# Mutating a minibinder against a winged helix-turn-helix regulator

The target is a bacterial winged helix-turn-helix transcriptional regulator, or possibly one domain of it. Its binding site is mostly helical, pairing a stretch near the N-terminus with a later one rich in aromatic residues.

Target sequence: MHGFQVISDPVRRRIIEILAEGEASAGDVGQIIGEEFQLSQPGVSQHLKVLRDNGFVAVRADGARRLYRIVPGPLREIDNWLERYRALWEKPLSALGEELRRSRPHADEDQPGHPAT

Starting binder, 82 residues: SRGREVLREILKAMIGSPALDSELFMKIIKLLPSVLETGDADEAIEALKRLAKENEGDKRAADMIKYLIGLFEELKKAIEAQ

Modelled complex:
């Protein structure tokens, strides 16, 4: 749930949407966000800092500029969180289904996202 | 699976839109654990319908909630079909 609290803020979600279209500088993001949400550039930079500190975005130097981009890790963690819940209410097939799986060489391909063993 | 795909669509819609303020976003996210644990989306769908009515003065939020109702109904169908 922590990742959801970080992105519950509509400004931070809008920043994610902007960066999903491609890398951008803080200035480019600030121009769009500042106009849409009436925020100063320091206000936008603080939102970018929160996203970076929580792993949603990364920044790299490009000469004198800093370019922000989306990092897929926190979204993958949200996805993994959801998968744990799904496994709780999805049951494997009956004992007959297990018997049929032992008779087929593709049993590993039918495993629902769990690590081997 | 179809259920996992629909769930991802719910999250993509919520994350990719500024239509929901922080409070409303979290209210909707908090409906998911019960649906995922029990496979029963009826209470969540009723909660979403109340939220849409409570927010009818904010067209963007209300439209997003109505879209989410449709996705929660698709999630219910996907869970029932497994």
């Amino acid at each position: 749930m922590h990742g959801f609290q970080v992105i519950s803020d509509p400004v931070r979600r809008r920043i994610i949407e902007i960066l999903a279209e491609g890398e951008a500088s803080a200035g480019d993001v600030g121009q769009i966000i500042g106009e849409e949400f009436q925020l100063s550039q320091p206000g936008v930079s603080q939102h970018l800092k929160v996203l970076r500190d929580n792993g949603f975005v990364a920044v790299r130097a490009d000469g004198a500029r800093r370019l922000y981009r989306i990092v897929p890790g926190p979204l993958r963690e949200i996805d993994n969180w959801l998968e744990r819940y799904r496994a709780l209410w999805e049951k494997p097939l009956s004992a007959l289904g297990e018997e049929l799986r032992r008779s087929r060489p593709h049993a590993d391909e039918d495993q629902p996202g769990h690590p081997a063993t | 699976s179809r259920g996992r795909e629909v769930l991802r669509e719910i999250l993509k819609a919520m994350i990719g839109s500024p239509a929901l303020d922080s409070e409303l976003f979290m209210k909707i996210i908090k409906l998911l654990p019960s649906v995922l644990e029990t496979g029963d989306a009826d209470e969540a769908i009723e909660a979403l319908k109340r939220l849409a009515k409570e927010n009818e003065g904010d067209k963007r939020a209300a439209d997003m909630i109505k879209y989410l109702i449709g996705l929660f109904e698709e999630l219910k169908k996907a869970i029932e079909a497994q």

On the target, F4, I7, W81, L82, Y85 and W89 offer hydrophobic surface, while S8, R13, D79 and E83 offer polar partners. The binder meets them mainly with helix 1, helix 2 and the loop between. Every structure and outcome here is computed, and none comes from a measurement.

Each variant is made from, and compared with, the parent sequence, meaning the best design so far.

## S22D

Binder S22, in helix 2, rests against target S8 and hydrogen-bonds to its backbone. What does aspartate do here?

Prediction: Binding is weaker, and the model finds no reliable placement for the binder. A larger, charged group probably fits poorly so close to the target backbone.

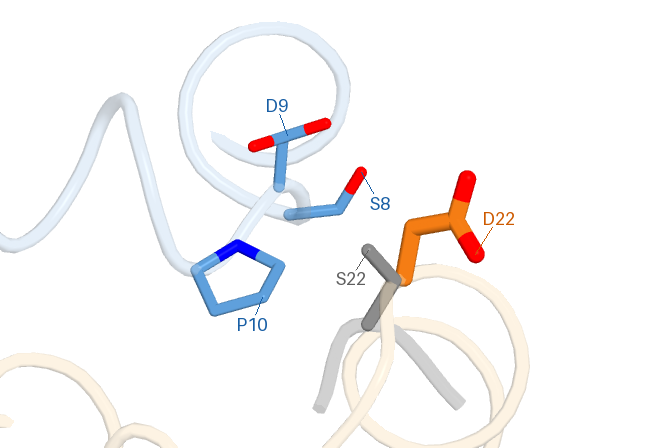
S22D near target S8, D9 and P10, with the old side chain gray, the new one orange and target residues blue. In every panel, a dashed line is a polar contact in that particular model; some don't hold up in repeat predictions, and the text doesn't count them.

## P18T

In the binder's loop, P18 only grazes target P10, R13, E17 and F37. How does threonine compare?

Prediction: The variant comes out ahead and becomes the parent sequence. T18 lies against target P10, R14 and F37, perhaps because losing the proline ring lets the loop settle closer.

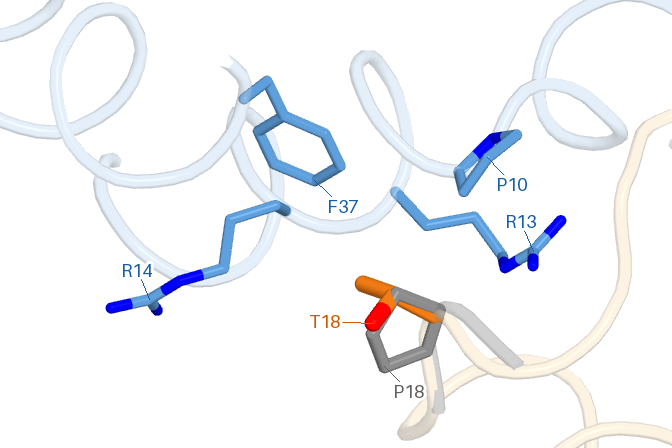
P18T with target P10, R13, R14 and F37, the old binder overlaid on the new pose.

## G3W

Binder G3, early in helix 1, scarcely reaches target W89. What follows when it becomes tryptophan?

Prediction: Binding is about the same, and G3 stays. The new ring touches target R86 and W89, so added contact alone need not improve a design.

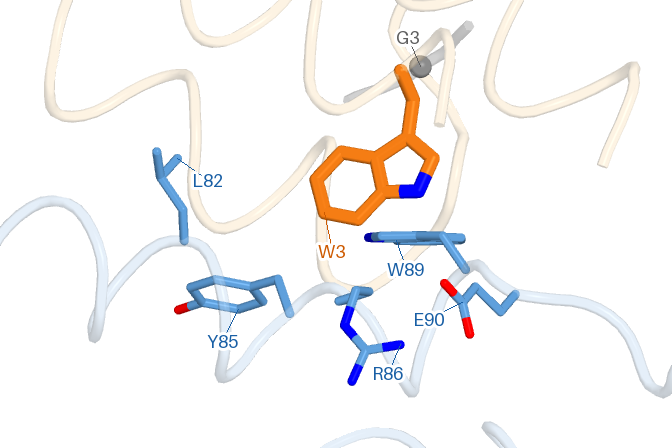
G3W with target L82, Y85, R86, W89 and E90.

## F25H

From helix 2, binder F25 sits against target F4, S8 and R13. How does histidine fare in its place?

Prediction: By the model, this variant is far less likely to bind, and it has no dependable pose. The smaller, more polar ring likely makes a poor substitute in hydrophobic packing.

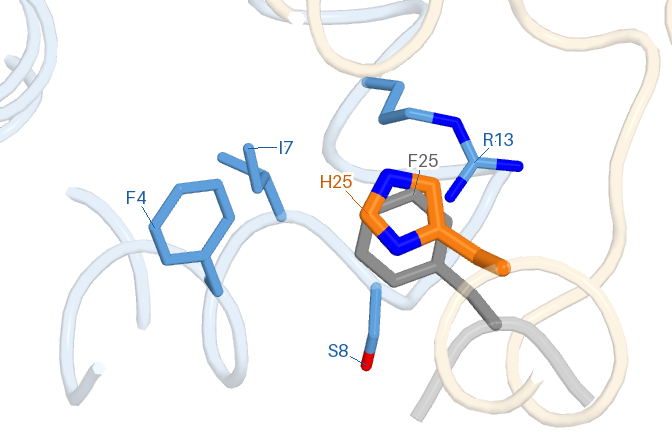
F25H with target F4, I7, S8 and R13.

## I15D

Binder I15, in helix 1, meets target I7. What is the effect of aspartate?

Prediction: The variant falls far behind, with no convincing bound arrangement. Pressing a carboxylate against isoleucine would strip away its water without supplying a polar partner, which may explain the loss.

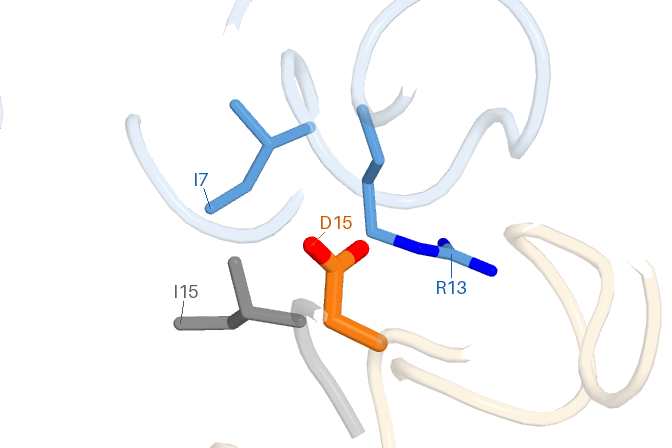
I15D with target I7 and R13, the variant overlaid on the earlier pose.

## F25I

Isoleucine now replaces binder F25, the neighbor of target F4, S8 and R13. How does an aliphatic side chain do?

Prediction: Binding is much weaker, and the model cannot place the binder with confidence. Hydrophobicity alone seems insufficient, since branched isoleucine lacks the reach and flat face of phenylalanine.

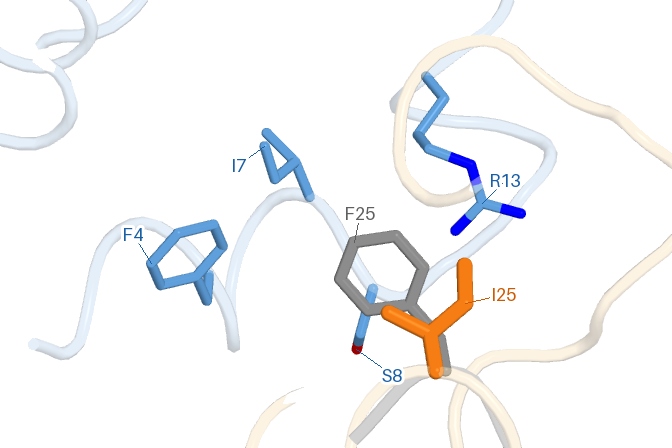
F25I on the earlier pose, beside target F4, I7, S8 and R13.

## L7A

Binder L7, in helix 1, leans on target L82. What happens when it is shortened to alanine?

Prediction: The mutation improves modelled binding and joins the parent sequence. A7 still touches target L82. Binder R4 now packs against target E83, binder R8 forms a salt bridge to that same glutamate, and binder L11 reaches target W81. Less bulk may let the helix seat more closely.

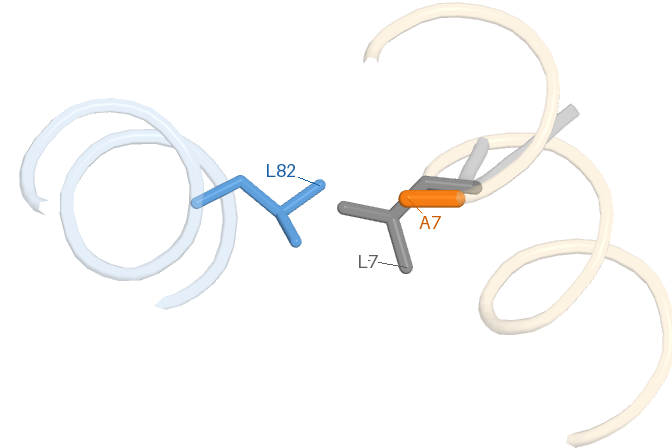
L7A with target L82, the old binder overlaid on the new pose.

## D40I

Binder D40 lies in a loop and has no lasting contact with the target. Does changing it to isoleucine matter?

Prediction: The variant comes out far behind. I40 makes no steady contact either, yet the binder shifts: its R4 leaves target E83, its T18 leaves target R14, and its S22 loses the hydrogen bond to target S8. Local contacts do not explain this, though an altered loop shape might.

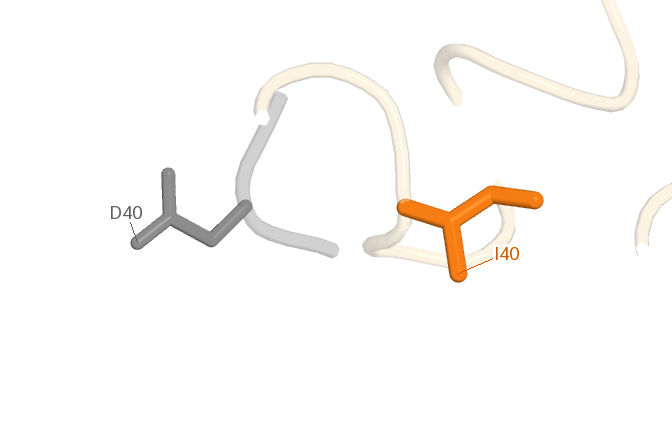
D40I, the old binder overlaid on the new pose, with no target residue near enough to draw.

## L11R and F25H

Binder L11, in helix 1, nestles among target F4, W81 and L82, while binder F25 touches target F4, I7, S8 and R13. What do arginine and histidine, respectively, do here?

Prediction: Binding is far weaker, and no trustworthy pose emerges. A charge among hydrophobic residues is plausibly costly, but F25H alone already does great harm, so the share of L11R is unknown.

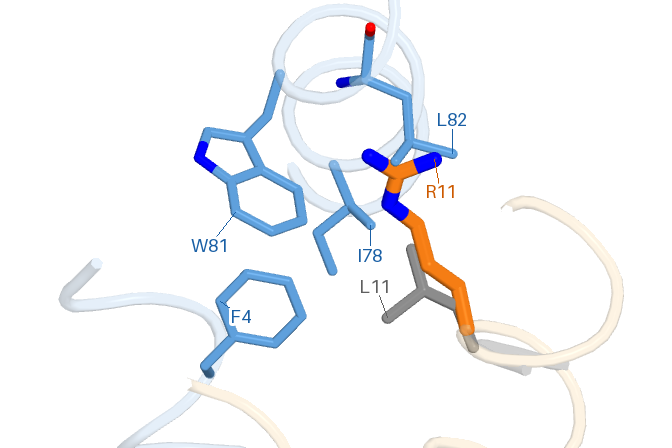
L11R on the earlier pose, with target F4, I78, W81 and L82.

## F25S

How does serine compare with binder F25 and its contacts to target F4, I7, S8 and R13?

Prediction: The model rates the variant much less likely to bind and leaves its position uncertain. Serine probably leaves a gap. Together with histidine and isoleucine, it suggests a need for a large, nonpolar ring.

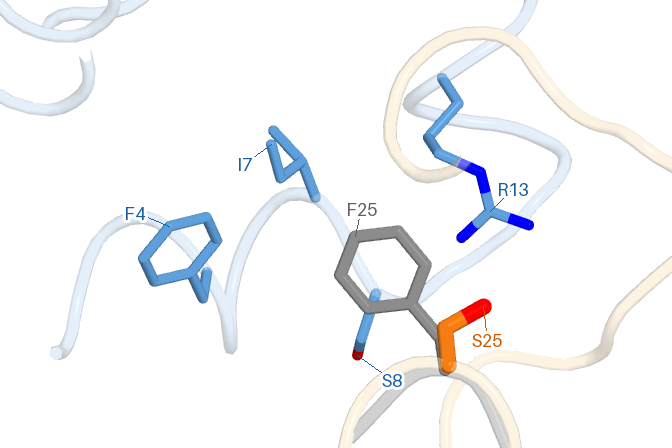
F25S on the earlier pose, with target F4, I7, S8 and R13.

## D40E

Binder D40, which has no steady target partner, becomes glutamate. What does the extra methylene change?

Prediction: Binding is essentially unchanged, and D40 is kept. E40 also lacks a regular partner on the target. Set beside D40I, this suggests that the loop prefers an acidic, or at least polar, residue.

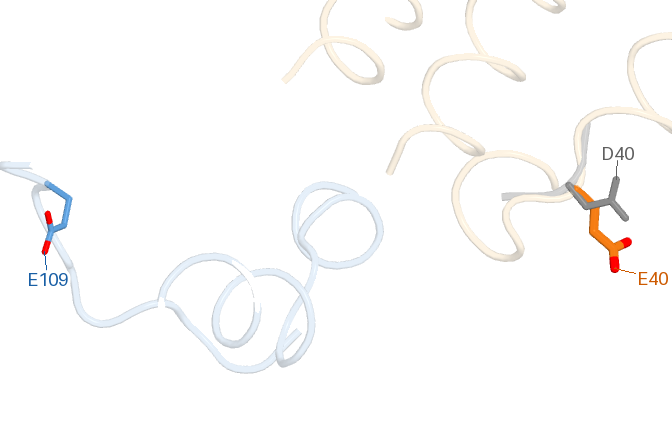
D40E with target E109.

## A7R

Binder A7 touches target L82, near the acidic target residues D79 and E83. How does arginine fare?

Prediction: The variant comes out behind. R7 forms salt bridges to both acids and still touches L82, but approaches the like charge of target R86. The pose shifts, and although some contacts appear, binder R4 loses its packing on target E83, binder R8 its bridge to E83, and binder L11 its contact with target W81. The long side chain may undo the close fit that alanine allows.

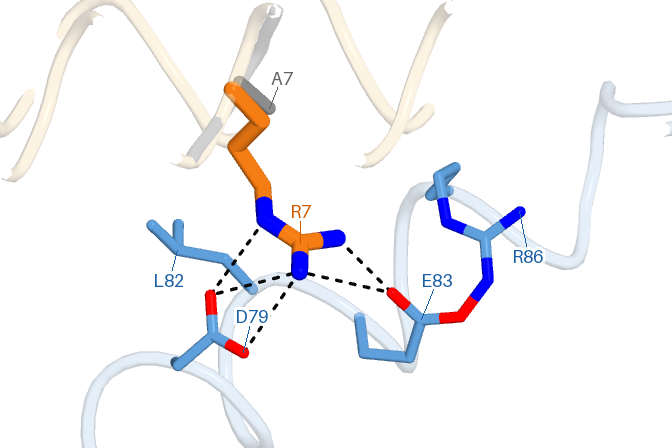
A7R with target D79, L82, E83 and R86, the old binder overlaid on the new pose.

## R8Y and I15Q

In helix 1, binder R8 forms salt bridges with target D79 and E83 and touches target L82, while binder I15 meets target I7. What comes of tyrosine at 8 and glutamine at 15?

Prediction: The pair greatly impairs modelled binding, leaving no credible pose. Tyrosine cannot form salt bridges, and glutamine makes a hydrophobic contact polar. Either or both could be responsible.

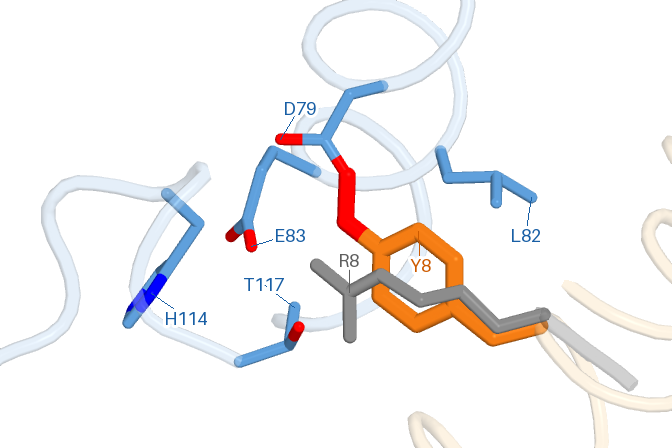
R8Y with target D79, L82, E83, H114 and T117.

## L20V and E37F

The backbone of binder loop residue L20 hydrogen-bonds to target R13, and binder E37, in helix 2, lies against target Y85. How do valine at 20 and phenylalanine at 37 compare?

Prediction: Binding is weaker. V20 keeps the hydrogen bond, and the new phenylalanine touches target Y85 and L88, but binder Q82 loses its packing and hydrogen bond with target W89. That loss may contribute, though neither mutation can be singled out.

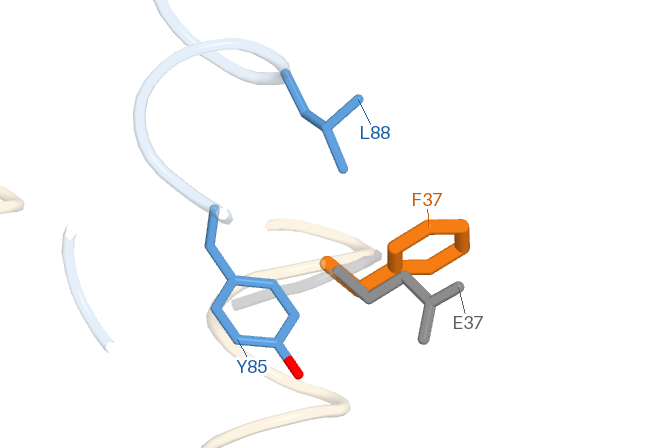
E37F with target Y85 and L88.

## P33K and I79L

Binder P33, in helix 2, touches target W81, and binder I79, in helix 4, touches target W89. What happens with lysine at 33 and leucine at 79?

Prediction: By the model, the variant is more likely to bind, and both mutations enter the parent sequence. K33 contacts target M1 and W81, while L79 meets target L88. Binder A7 gains target W89 and binder I29 gains target M1, though binder Q82 no longer rests on W89. Removing proline may relax helix 2, and leucine may fit better, but their effects cannot be separated.

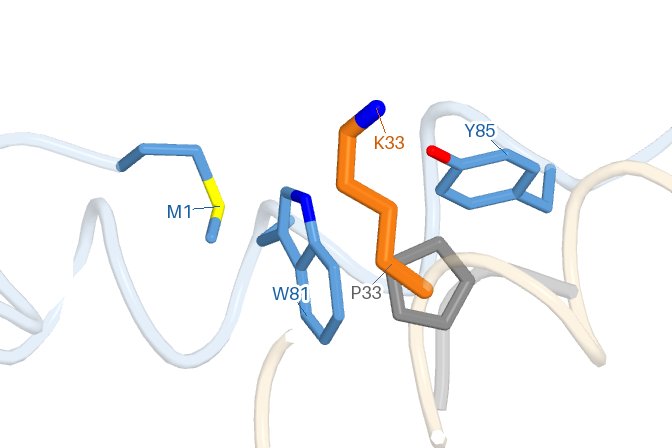
P33K with target M1, W81 and Y85.

## I29N and L32V

Along helix 2, binder I29 covers target M1 and F4, and binder L32 touches target W81. What do asparagine at 29 and valine at 32 bring?

Prediction: The variant lands far behind. N29 still meets target F4 and V32 still meets target W81, but binder positions 29 and 33 both lose target M1. Together, the mutations probably thin out the hydrophobic face of the helix.

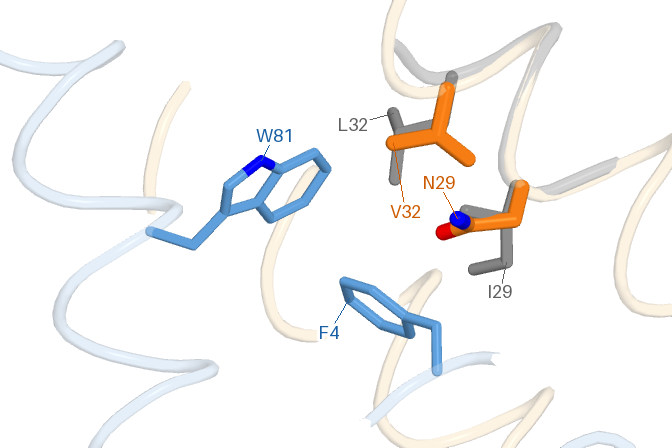
I29N and L32V with target F4 and W81, the old binder overlaid on the new pose.

## L11D and D21A

Binder L11 contacts target F4, W81 and L82, whereas binder loop residue D21 just brushes target S8 and P10. What results from aspartate at 11 and alanine at 21?

Prediction: Binding is much weaker, with no well-defined complex. Charge in the hydrophobic patch is the likelier cause, although position 11 is never mutated alone.

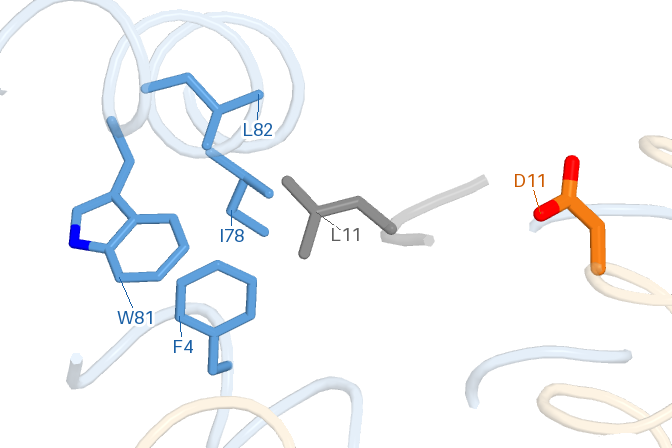
L11D on the earlier pose, with target F4, I78, W81 and L82.

## G3P and T18P

Binder G3 lightly touches target W89, and binder T18 rests on target P10 and F37. What if both become proline?

Prediction: The model finds this variant less likely to bind. P3 meets target W89, which binder A7 loses, and P18 touches target R14 in place of P10 and F37. This agrees with the earlier advantage of threonine at 18, though proline in helix 1 may also contribute.

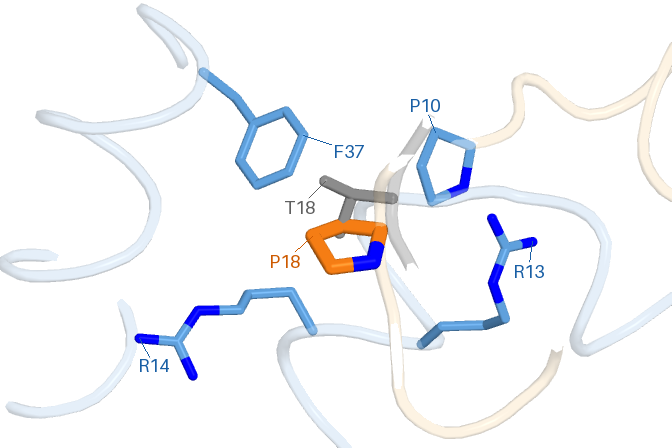
T18P with target P10, R13, R14 and F37.

## A7F

Binder A7 now touches target L82 and W89. How does phenylalanine do among these hydrophobic neighbors?

Prediction: The variant comes out behind. F7 contacts target W81 and L82, but binder L11 loses W81 and binder R4 loses target W89. The ring seems to crowd out its neighbors, consistent with alanine also outranking leucine and arginine.

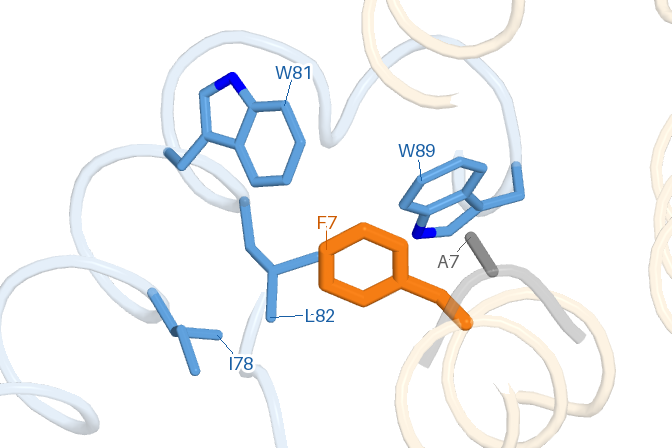
A7F with target I78, W81, L82 and W89.

## The design with L7A, P18T, P33K and I79L

The best design overall carries these four mutations. Its predicted binding is far stronger than that of the start, and the model is confident in its interface.

Final sequence: SRGREVAREILKAMIGSTALDSELFMKIIKLLKSVLETGDADEAIEALKRLAKENEGDKRAADMIKYLIGLFEELKKALEAQ

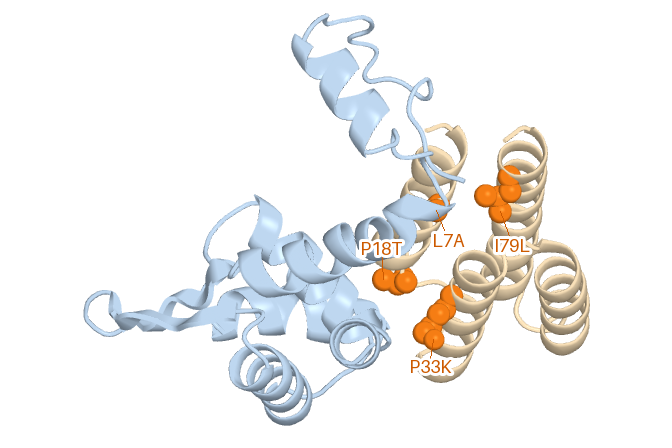
The final complex, with the target pale blue, the binder pale orange and the side chains that differ from the start as orange spheres.

## What this target wants from a binder

The predictions favor a hydrophobic face over target F4, I7, W81 and L82. The clearest evidence supports phenylalanine at binder position 25 and a nonpolar residue such as isoleucine at 15. Paired mutations also point to keeping binder L11, I29 and L32. Position 7 does best with small alanine, apparently leaving its neighbors room to pack.

Around that face, the favored design has serine at 22 against the target backbone, threonine at 18 on target P10 and F37, and arginines at 4 and 8 facing target E83 and D79. Its backbone at 14, 17 and 20 hydrogen-bonds to target R13. Lysine at 33 and leucine at 79 are favored as a pair.

The predictions argue against charged or polar residues in the hydrophobic face, bulk at 7, proline at 18 and aspartate at 22. They also favor an acidic residue over isoleucine at 40, even though that position makes no steady contact with the target.